A loop tyrosine, set between a serine and an alanine, was the landmark of this site on the target, a DNA helicase. Around it lay several phenylalanines, a few acidic side chains and a stretch of accessible backbone.

Target sequence: MNDRETKAANAFKQRSLGRILIDFLETRRSGMSDSICLNRRGVQFWVEFKALEEWPKRASTCPMARCFEPGQIPFLRERIGWGGRGFVLAKIGTDWLLLNPMFDLFELNSRDLVEVASYAEGLDNIIQFLADLENK

Starting minibinder, 72 residues: MEEIYRKAIRELLKELAENPKPKLADIERLYEKYTEKMLEDAEKEGVTPGLFQSLKIFLYGYILNQLRRQEQ

Co-folded model of the target and the binder:
């Protein structure tokens, strides 16, 4: 993870203490997600952190066009296809977005990213949602 | 998969525009309604149950977020 992603991941960890158990992983294979998480309901999920300093000025720009290393999205998609759970958690400026890795996020402009995000307006809301995920 | 989801949330947003004060009970109704709409398209496109569960997870989160915005 780069410095901006590390700061976002640490903010997530601090705000989720006691509600989500998180292990940050040093990559042992290409594309493996940054973290494996477990909530108190026993739900395990993968999180890939992304961080951008600001939203692009042009409406047509795709903010996440160059965010993903090869293998990062395929790793998450494979877990989901096997019945697991995987999320992209992006901090863009002061906004937090929970994004579905099954979508081609690199092709979405700012408006479309906000449209498809489940939680665009706050880390605490995202943490509550993840902490409350249930099996099945 | 993306278009199935985007179609559903666009229709959801139109419904919310017509009902600006949804309540807690509306969360479950909206989730059930729009899950059913996505299922119709998912069956036609051969989306597997595991992949469809991913769409449902995000739909539920989307509905919660939209209803929190309207409580401002």
């Amino acid at each position: 993870m780069n410095d901006r992603e590390t700061k976002a991941a640490n903010a997530f960890k601090q705000r989720s203490l006691g509600r989500i158990l998180i292990d940050f992983l040093e990559t042992r294979r290409s594309g493996m997600s940054d973290s494996i998480c477990l909530n108190r309901r026993g739900v395990q999920f993968w999180v890939e952190f992304k961080a951008l300093e600001e939203w692009p000025k042009r409406a047509s720009t795709c903010p996440m066009a160059r965010c993903f290393e090869p293998g990062q999205i395929p790793f998450l998609r494979e877990r989901i296809g096997w019945g697991g759970r995987g999320f992209v958690l992006a901090k863009i400026g002061t906004d937090w977005l929970l994004l579905n890795p099954m979508f081609d996020l690199f092709e979405l402009n700012s408006r479309d990213l906000v449209e498809v995000a489940s939680y665009a307006e706050g880390l605490d809301n995202i943490i509550q949602f993840l902490a409350d995920l249930e099996n099945k | 998969m993306e278009e199935i989801y985007r179609k559903a949330i666009r229709e959801l947003l139109k419904e919310l525009a017509e009902n600006p004060k949804p309540k807690l009970a509306d969360i479950e109704r909206l989730y059930e309604k729009y899950t059913e709409k996505m299922l119709e398209d998912a069956e036609k496109e051969g989306v597997t149950p595991g992949l469809f569960q991913s769409l449902k997870i995000f739909l539920y989160g989307y509905i919660l977020n939209q209803l929190r915005r309207q409580e401002q």

All structures and binding outcomes described here were computed predictions, and none was measured.

The tyrosine was target Y119, and the binder's third helix met it with L64 and N65. Earlier in that helix, I57 and F58 rested against target F87, while near its end R69 paired with target E121. The binder's first helix laid Y5 against target F103 and V116, and its R6 and R10 formed salt bridges in the acidic patch of target D112 and E115. Each variant was made from the best design so far, the incumbent, and compared with it.

Predicted binding of the target after N65S remained comparable. Binder N65 had rested against target S118 and Y119, and the shorter serine exchanged that packing for a hydrogen bond to the S118 backbone. Binder R6 also lost its packing against target D112. Gains and losses apparently balanced, and the starting design stayed the incumbent.

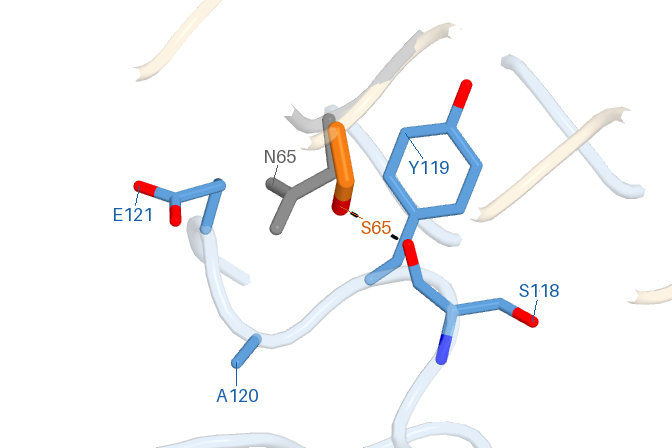
Binder N65S, with the old side chain in gray, the new one in orange, and target S118, Y119, A120 and E121 in blue. Throughout, dashed lines are the polar contacts of just the one model drawn; a bond that most other predictions lack is treated as absent in the text.

When the binder took on Y62K, its modelled engagement was enhanced. The tyrosine had only grazed the target, whereas the lysine hydrogen-bonded to the backbone of target V114, E115 and A117. An ammonium group on a flexible chain can donate to several carbonyls at once, which probably suited this spot. Binder Q53 and N65 also gained bonds to the backbone of target G83 and A120, respectively. Y62K was carried forward.

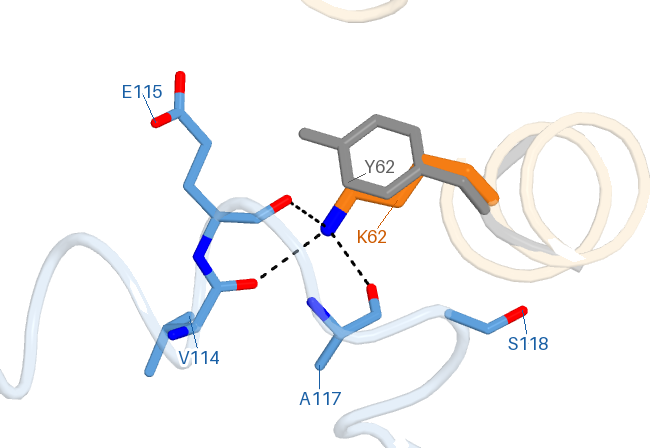
Binder Y62K beside target V114, E115, A117 and S118.

After G61I, the predicted affinity was far lower. Binder G61 had faced target S118, Y119 and F129 with very little contact. The variant could not be placed reliably on the target, so there were no new contacts to interpret. A bulky, beta-branched side chain may simply not have fitted where the helix passed so close. The glycine stayed.

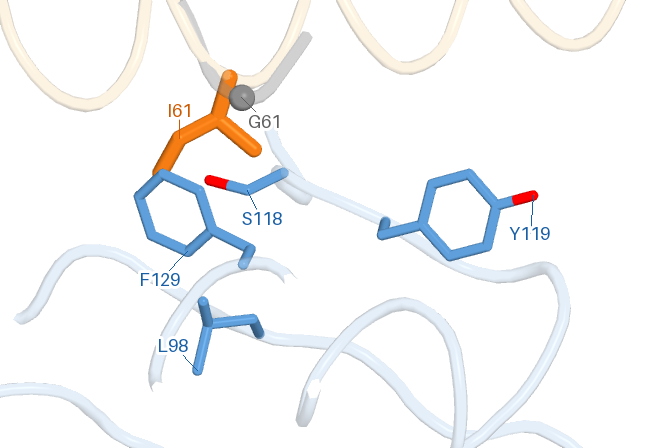
Binder G61I with target L98, S118, Y119 and F129.

Computed binding deteriorated after L64F. The leucine had packed against target Y119, but the phenylalanine merely brushed target N125. Binder Y60 picked up contact with target F129, while binder Q53 lost its bond to target G83. The rigid ring seemed less able than leucine to settle beside the tyrosine, and it was not kept.

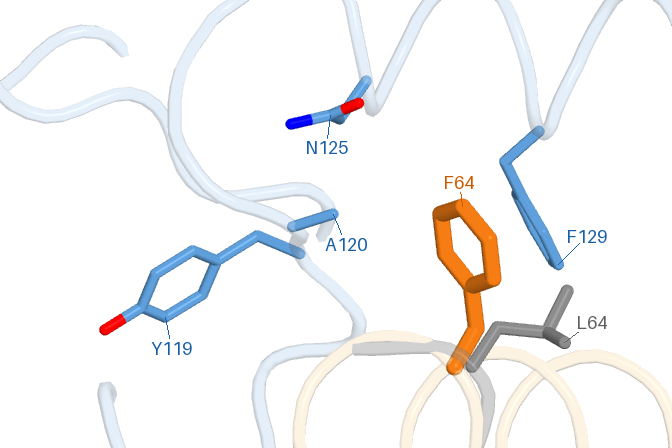
Binder L64F near target Y119, A120, N125 and F129.

When N65S was tried again, now alongside K62, predicted engagement was enhanced. In this background the asparagine had packed against target S118, Y119 and E121 and bonded to the A120 backbone, whereas the serine touched that loop only lightly. These contacts did not explain the gain. The substitution joined the incumbent, showing that a change that is neutral in one background can help in another.

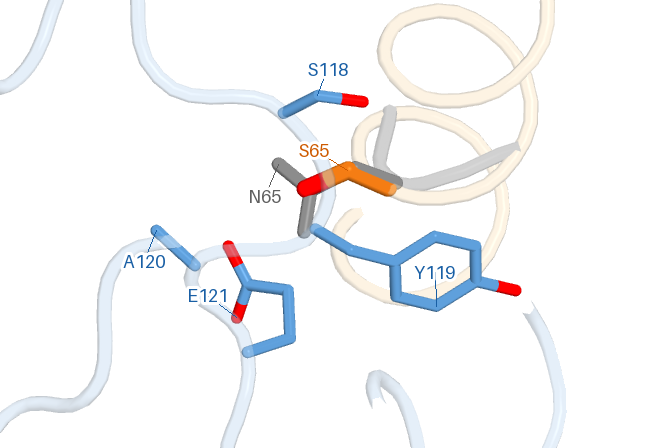
Binder N65S beside target S118, Y119, A120 and E121.

After F58H and G61A together, the expected affinity was higher. The histidine kept the phenylalanine's contacts with target F87, N100 and S118, gave up target L98 and L99, and offered a polar ring that could hydrogen-bond to S118. The alanine's methyl group packed against target S118 and F129, which glycine had hardly reached. Binder K62 gained packing and a backbone-to-backbone bond with target S118, and binder S65 bonded to the target A120 backbone. The helix appeared to sit more snugly, although neither substitution could be credited alone. Both were carried forward.

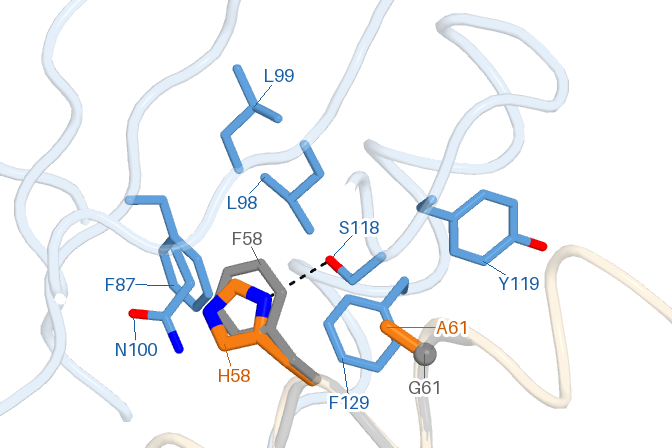
Binder F58H and G61A among target F87, L98, L99, N100, S118, Y119 and F129.

Modelled binding of the target deteriorated after R68Q. The glutamine preserved the arginine's packing and hydrogen bond with target N125 but no longer reached target E121, and binder K62 lost its hold on target S118. A long, positive side chain was plausibly the better neighbour for the glutamate, and R68 stayed.

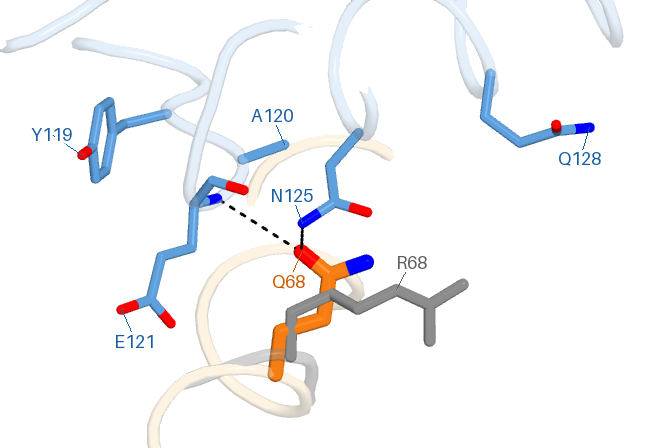
Binder R68Q with target Y119, A120, E121, N125 and Q128.

Once the binder took on E2N, in its first helix, its computed engagement was impaired. Both side chains lay against target F103, so the local contacts offered no explanation. The visible loss was elsewhere, in the bond from binder Q53 to the target G83 backbone. The incumbent was unchanged.

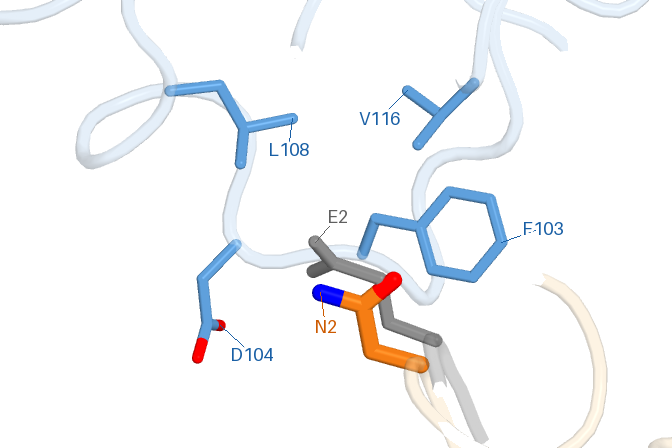
Binder E2N near target F103, D104, L108 and V116.

After H58L and L64W, the predicted affinity was much lower. Binder L58 found hydrophobic partners in target F87, L98 and L99, but lost the histidine's contacts with target N100 and S118, including the hydrogen bond. The tryptophan lay against target N125 and Q128, whereas leucine had met target Y119 and F129. Binder S65 and R69 made new contacts with the target loop, while binder I9, Q53 and A61 lost some of theirs, suggesting a shifted fit. The cost could not be divided between the substitutions, and both were dropped.

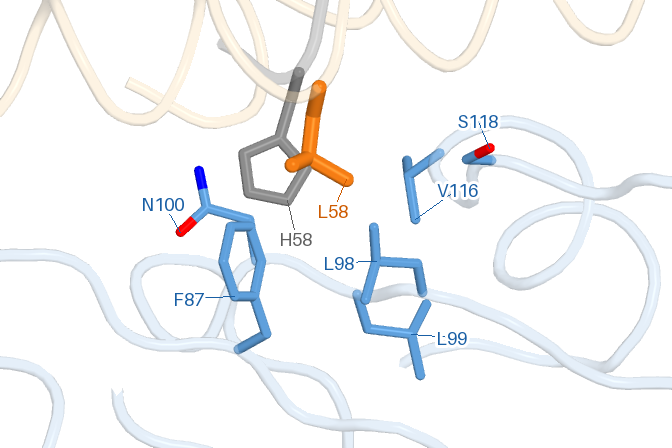
Binder H58L among target F87, L98, L99, N100, V116 and S118.

Predicted binding remained comparable after E40V. This position lay in the binder's second helix, where neither glutamate nor valine made lasting contact with the target. That probably explained why removing a charge mattered so little. The incumbent kept E40.

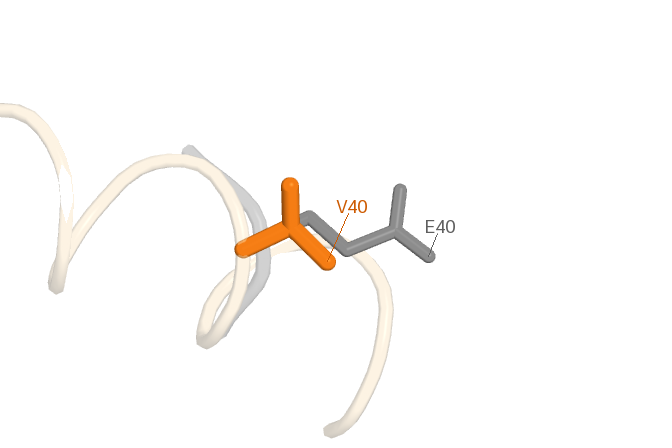
Binder E40V, with no target residue close enough to be drawn.

When the binder took on L51E, early in its third helix, its modelled engagement was enhanced. Glutamate packed against target M102 as leucine had, and binder E2 gained contact with target V116. Its methylene groups may have preserved the packing while its carboxylate faced water, but no new salt bridge or hydrogen bond accounted for the gain. This variant became the incumbent.

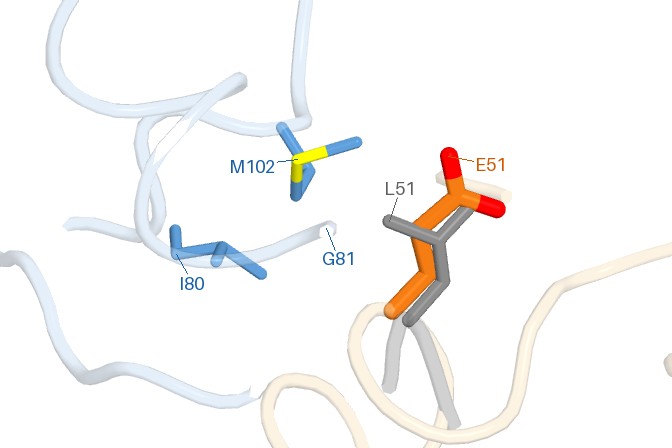
Binder L51E beside target I80, G81 and M102.

After L55Y, the expected affinity was lower. The tyrosine kept leucine's contact with target F103 and added target M102. However, binder M1 lost M102, binder E2 and Y5 lost target V116, and E2 bonded to the backbone of target D104, bringing two negative charges close. The larger ring may have nudged the first helix out of place, and L55 was retained.

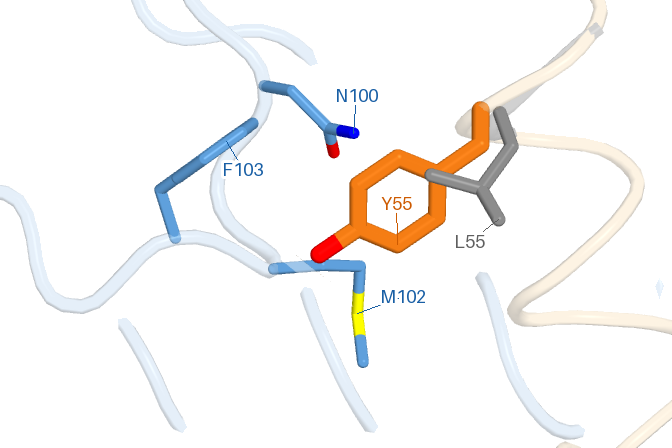
Binder L55Y with target N100, M102 and F103.

After S65Y and R68T, computed binding deteriorated sharply. The tyrosine spread across target Y119, A120 and E121 but lacked the serine's bond to the A120 backbone. The short threonine made no persistent contact where arginine had reached target E121 and N125. Binder H58 also stopped packing against target S118, though it gained a backbone hydrogen bond there. Either substitution, or both, could have been responsible, and neither was kept.

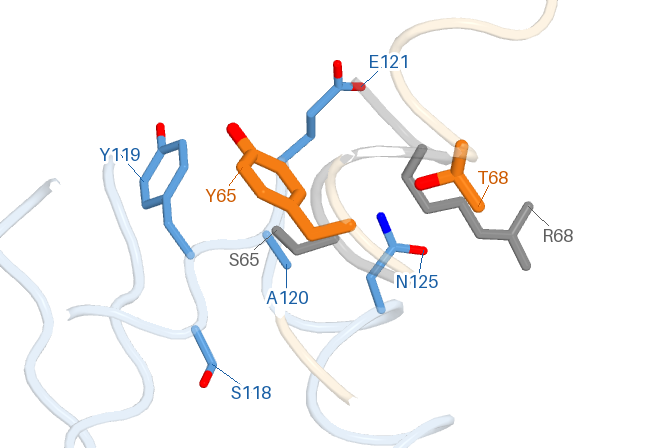
Binder S65Y and R68T near target S118, Y119, A120, E121 and N125.

With K62R and R69M, the binder's predicted engagement was impaired. Binder R62 still bonded to the backbone of target E115 and A117, but lost the lysine's links to target V114 and S118. Binder M69 still touched target E121 but, being uncharged, could not form the salt bridge. Each substitution thus removed polar interactions that may have mattered, and the incumbent stood.

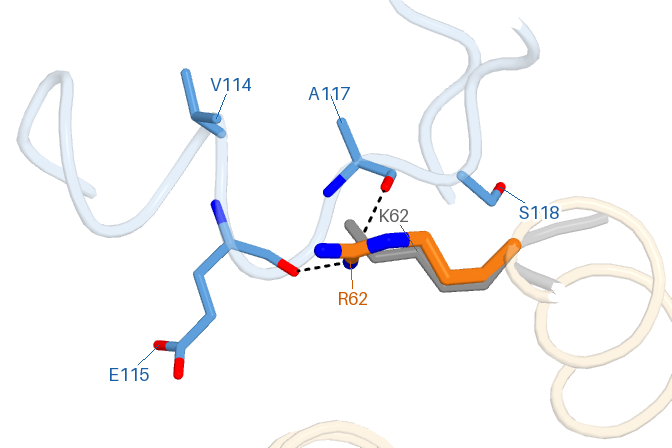
Binder K62R beside target V114, E115, A117 and S118.

After G50R, the modelled affinity was lower. Glycine had scarcely met the target, whereas arginine lay along target G81, W82 and G83 and bonded to the W82 backbone. Meanwhile binder Q53 lost its bond to target G83, and binder E2 and R6 lost packing against target V116 and E115, respectively. The new contacts apparently did not repay those losses, so G50 remained.

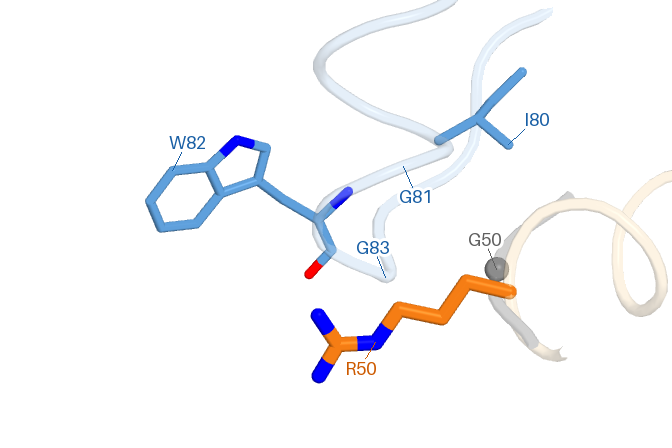
Binder G50R with target I80, G81, W82 and G83.

Predicted binding of the target deteriorated after Y5V. Tyrosine had spanned target F103 and V116, but valine reached only F103. The neighbouring binder R6 also lost its salt bridge to target D112, which suggested that the large ring helped to position the first helix. The incumbent kept Y5.

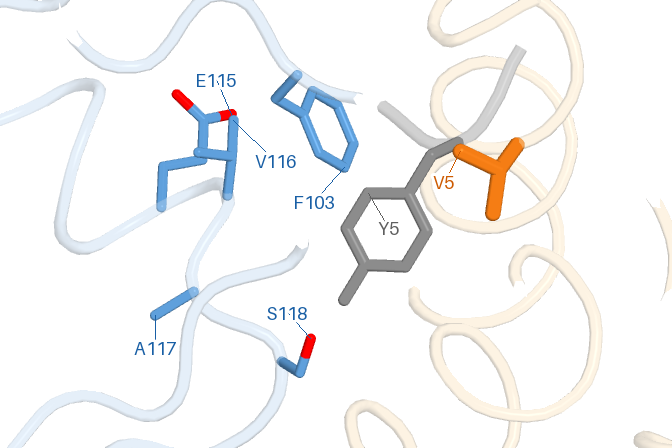
Binder Y5V near target F103, E115, V116, A117 and S118.

When the binder took on A61M, its computed engagement was impaired. Methionine kept alanine's contacts with target S118 and F129, lost target Y119, and extended to target A120 and I126. Next door, binder K62 lost its packing and backbone bond with target S118. As with isoleucine, the likely problem was bulk that held the helix away from the loop, and A61 stayed.

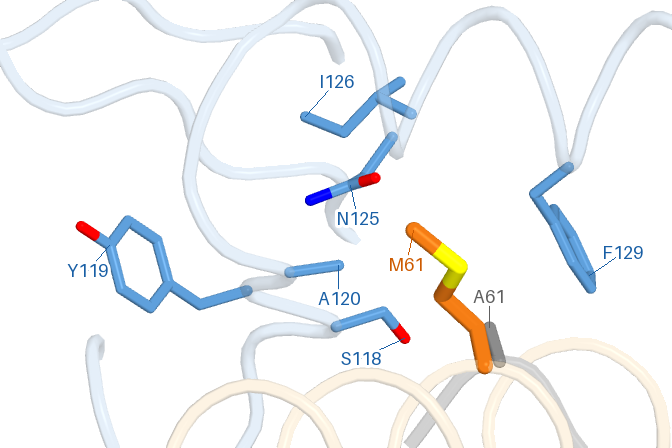
Binder A61M among target S118, Y119, A120, N125, I126 and F129.

The best design overall carried L51E, F58H, G61A, Y62K and N65S. It was predicted to bind far better than the starting design, and its interface was modelled with confidence.

Final sequence: MEEIYRKAIRELLKELAENPKPKLADIERLYEKYTEKMLEDAEKEGVTPGEFQSLKIHLYAKILSQLRRQEQ

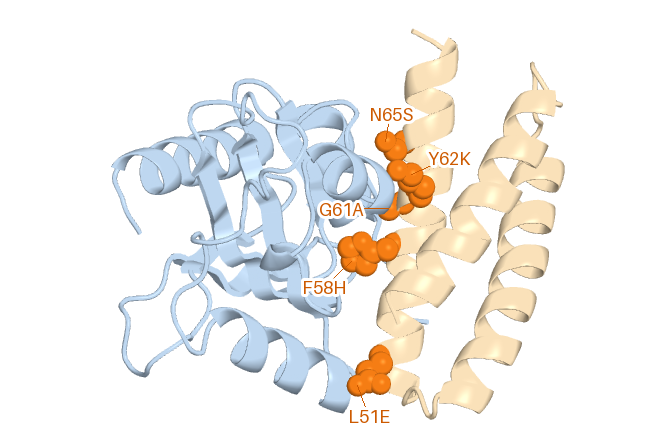
The final complex, with the target in pale blue, the binder in pale orange, and the side chains that differ from the start as orange spheres.

Taken together, the predictions favored a third helix lying close along the target loop around S118 and Y119. On the binder, that meant lysine at 62 to bond with the target backbone, histidine at 58 paired with alanine at 61, and a small serine at 65 once K62 was present. Aliphatic side chains at binder positions 55, 57 and 64 met the target's aromatic residues, while binder Q53 and S54 supplied hydrogen bonds and glutamate was preferred to leucine at 51. Binder arginines at 68 and 69 reached target E121, those at 6 and 10 served the acidic patch of target D112 and E115, and binder E2 and Y5 spanned target F103 and V116.

The predictions disfavored side chains bulkier than alanine at binder position 61, aromatic rings at 55 and 64, arginine at 50, and shorter residues at 2, 5 and 68. They also went against the paired substitutions that removed polar interactions at 58, 62, 65 and 69. A larger side chain often made new contacts of its own, but the modelled interface did better when its neighbours could keep theirs.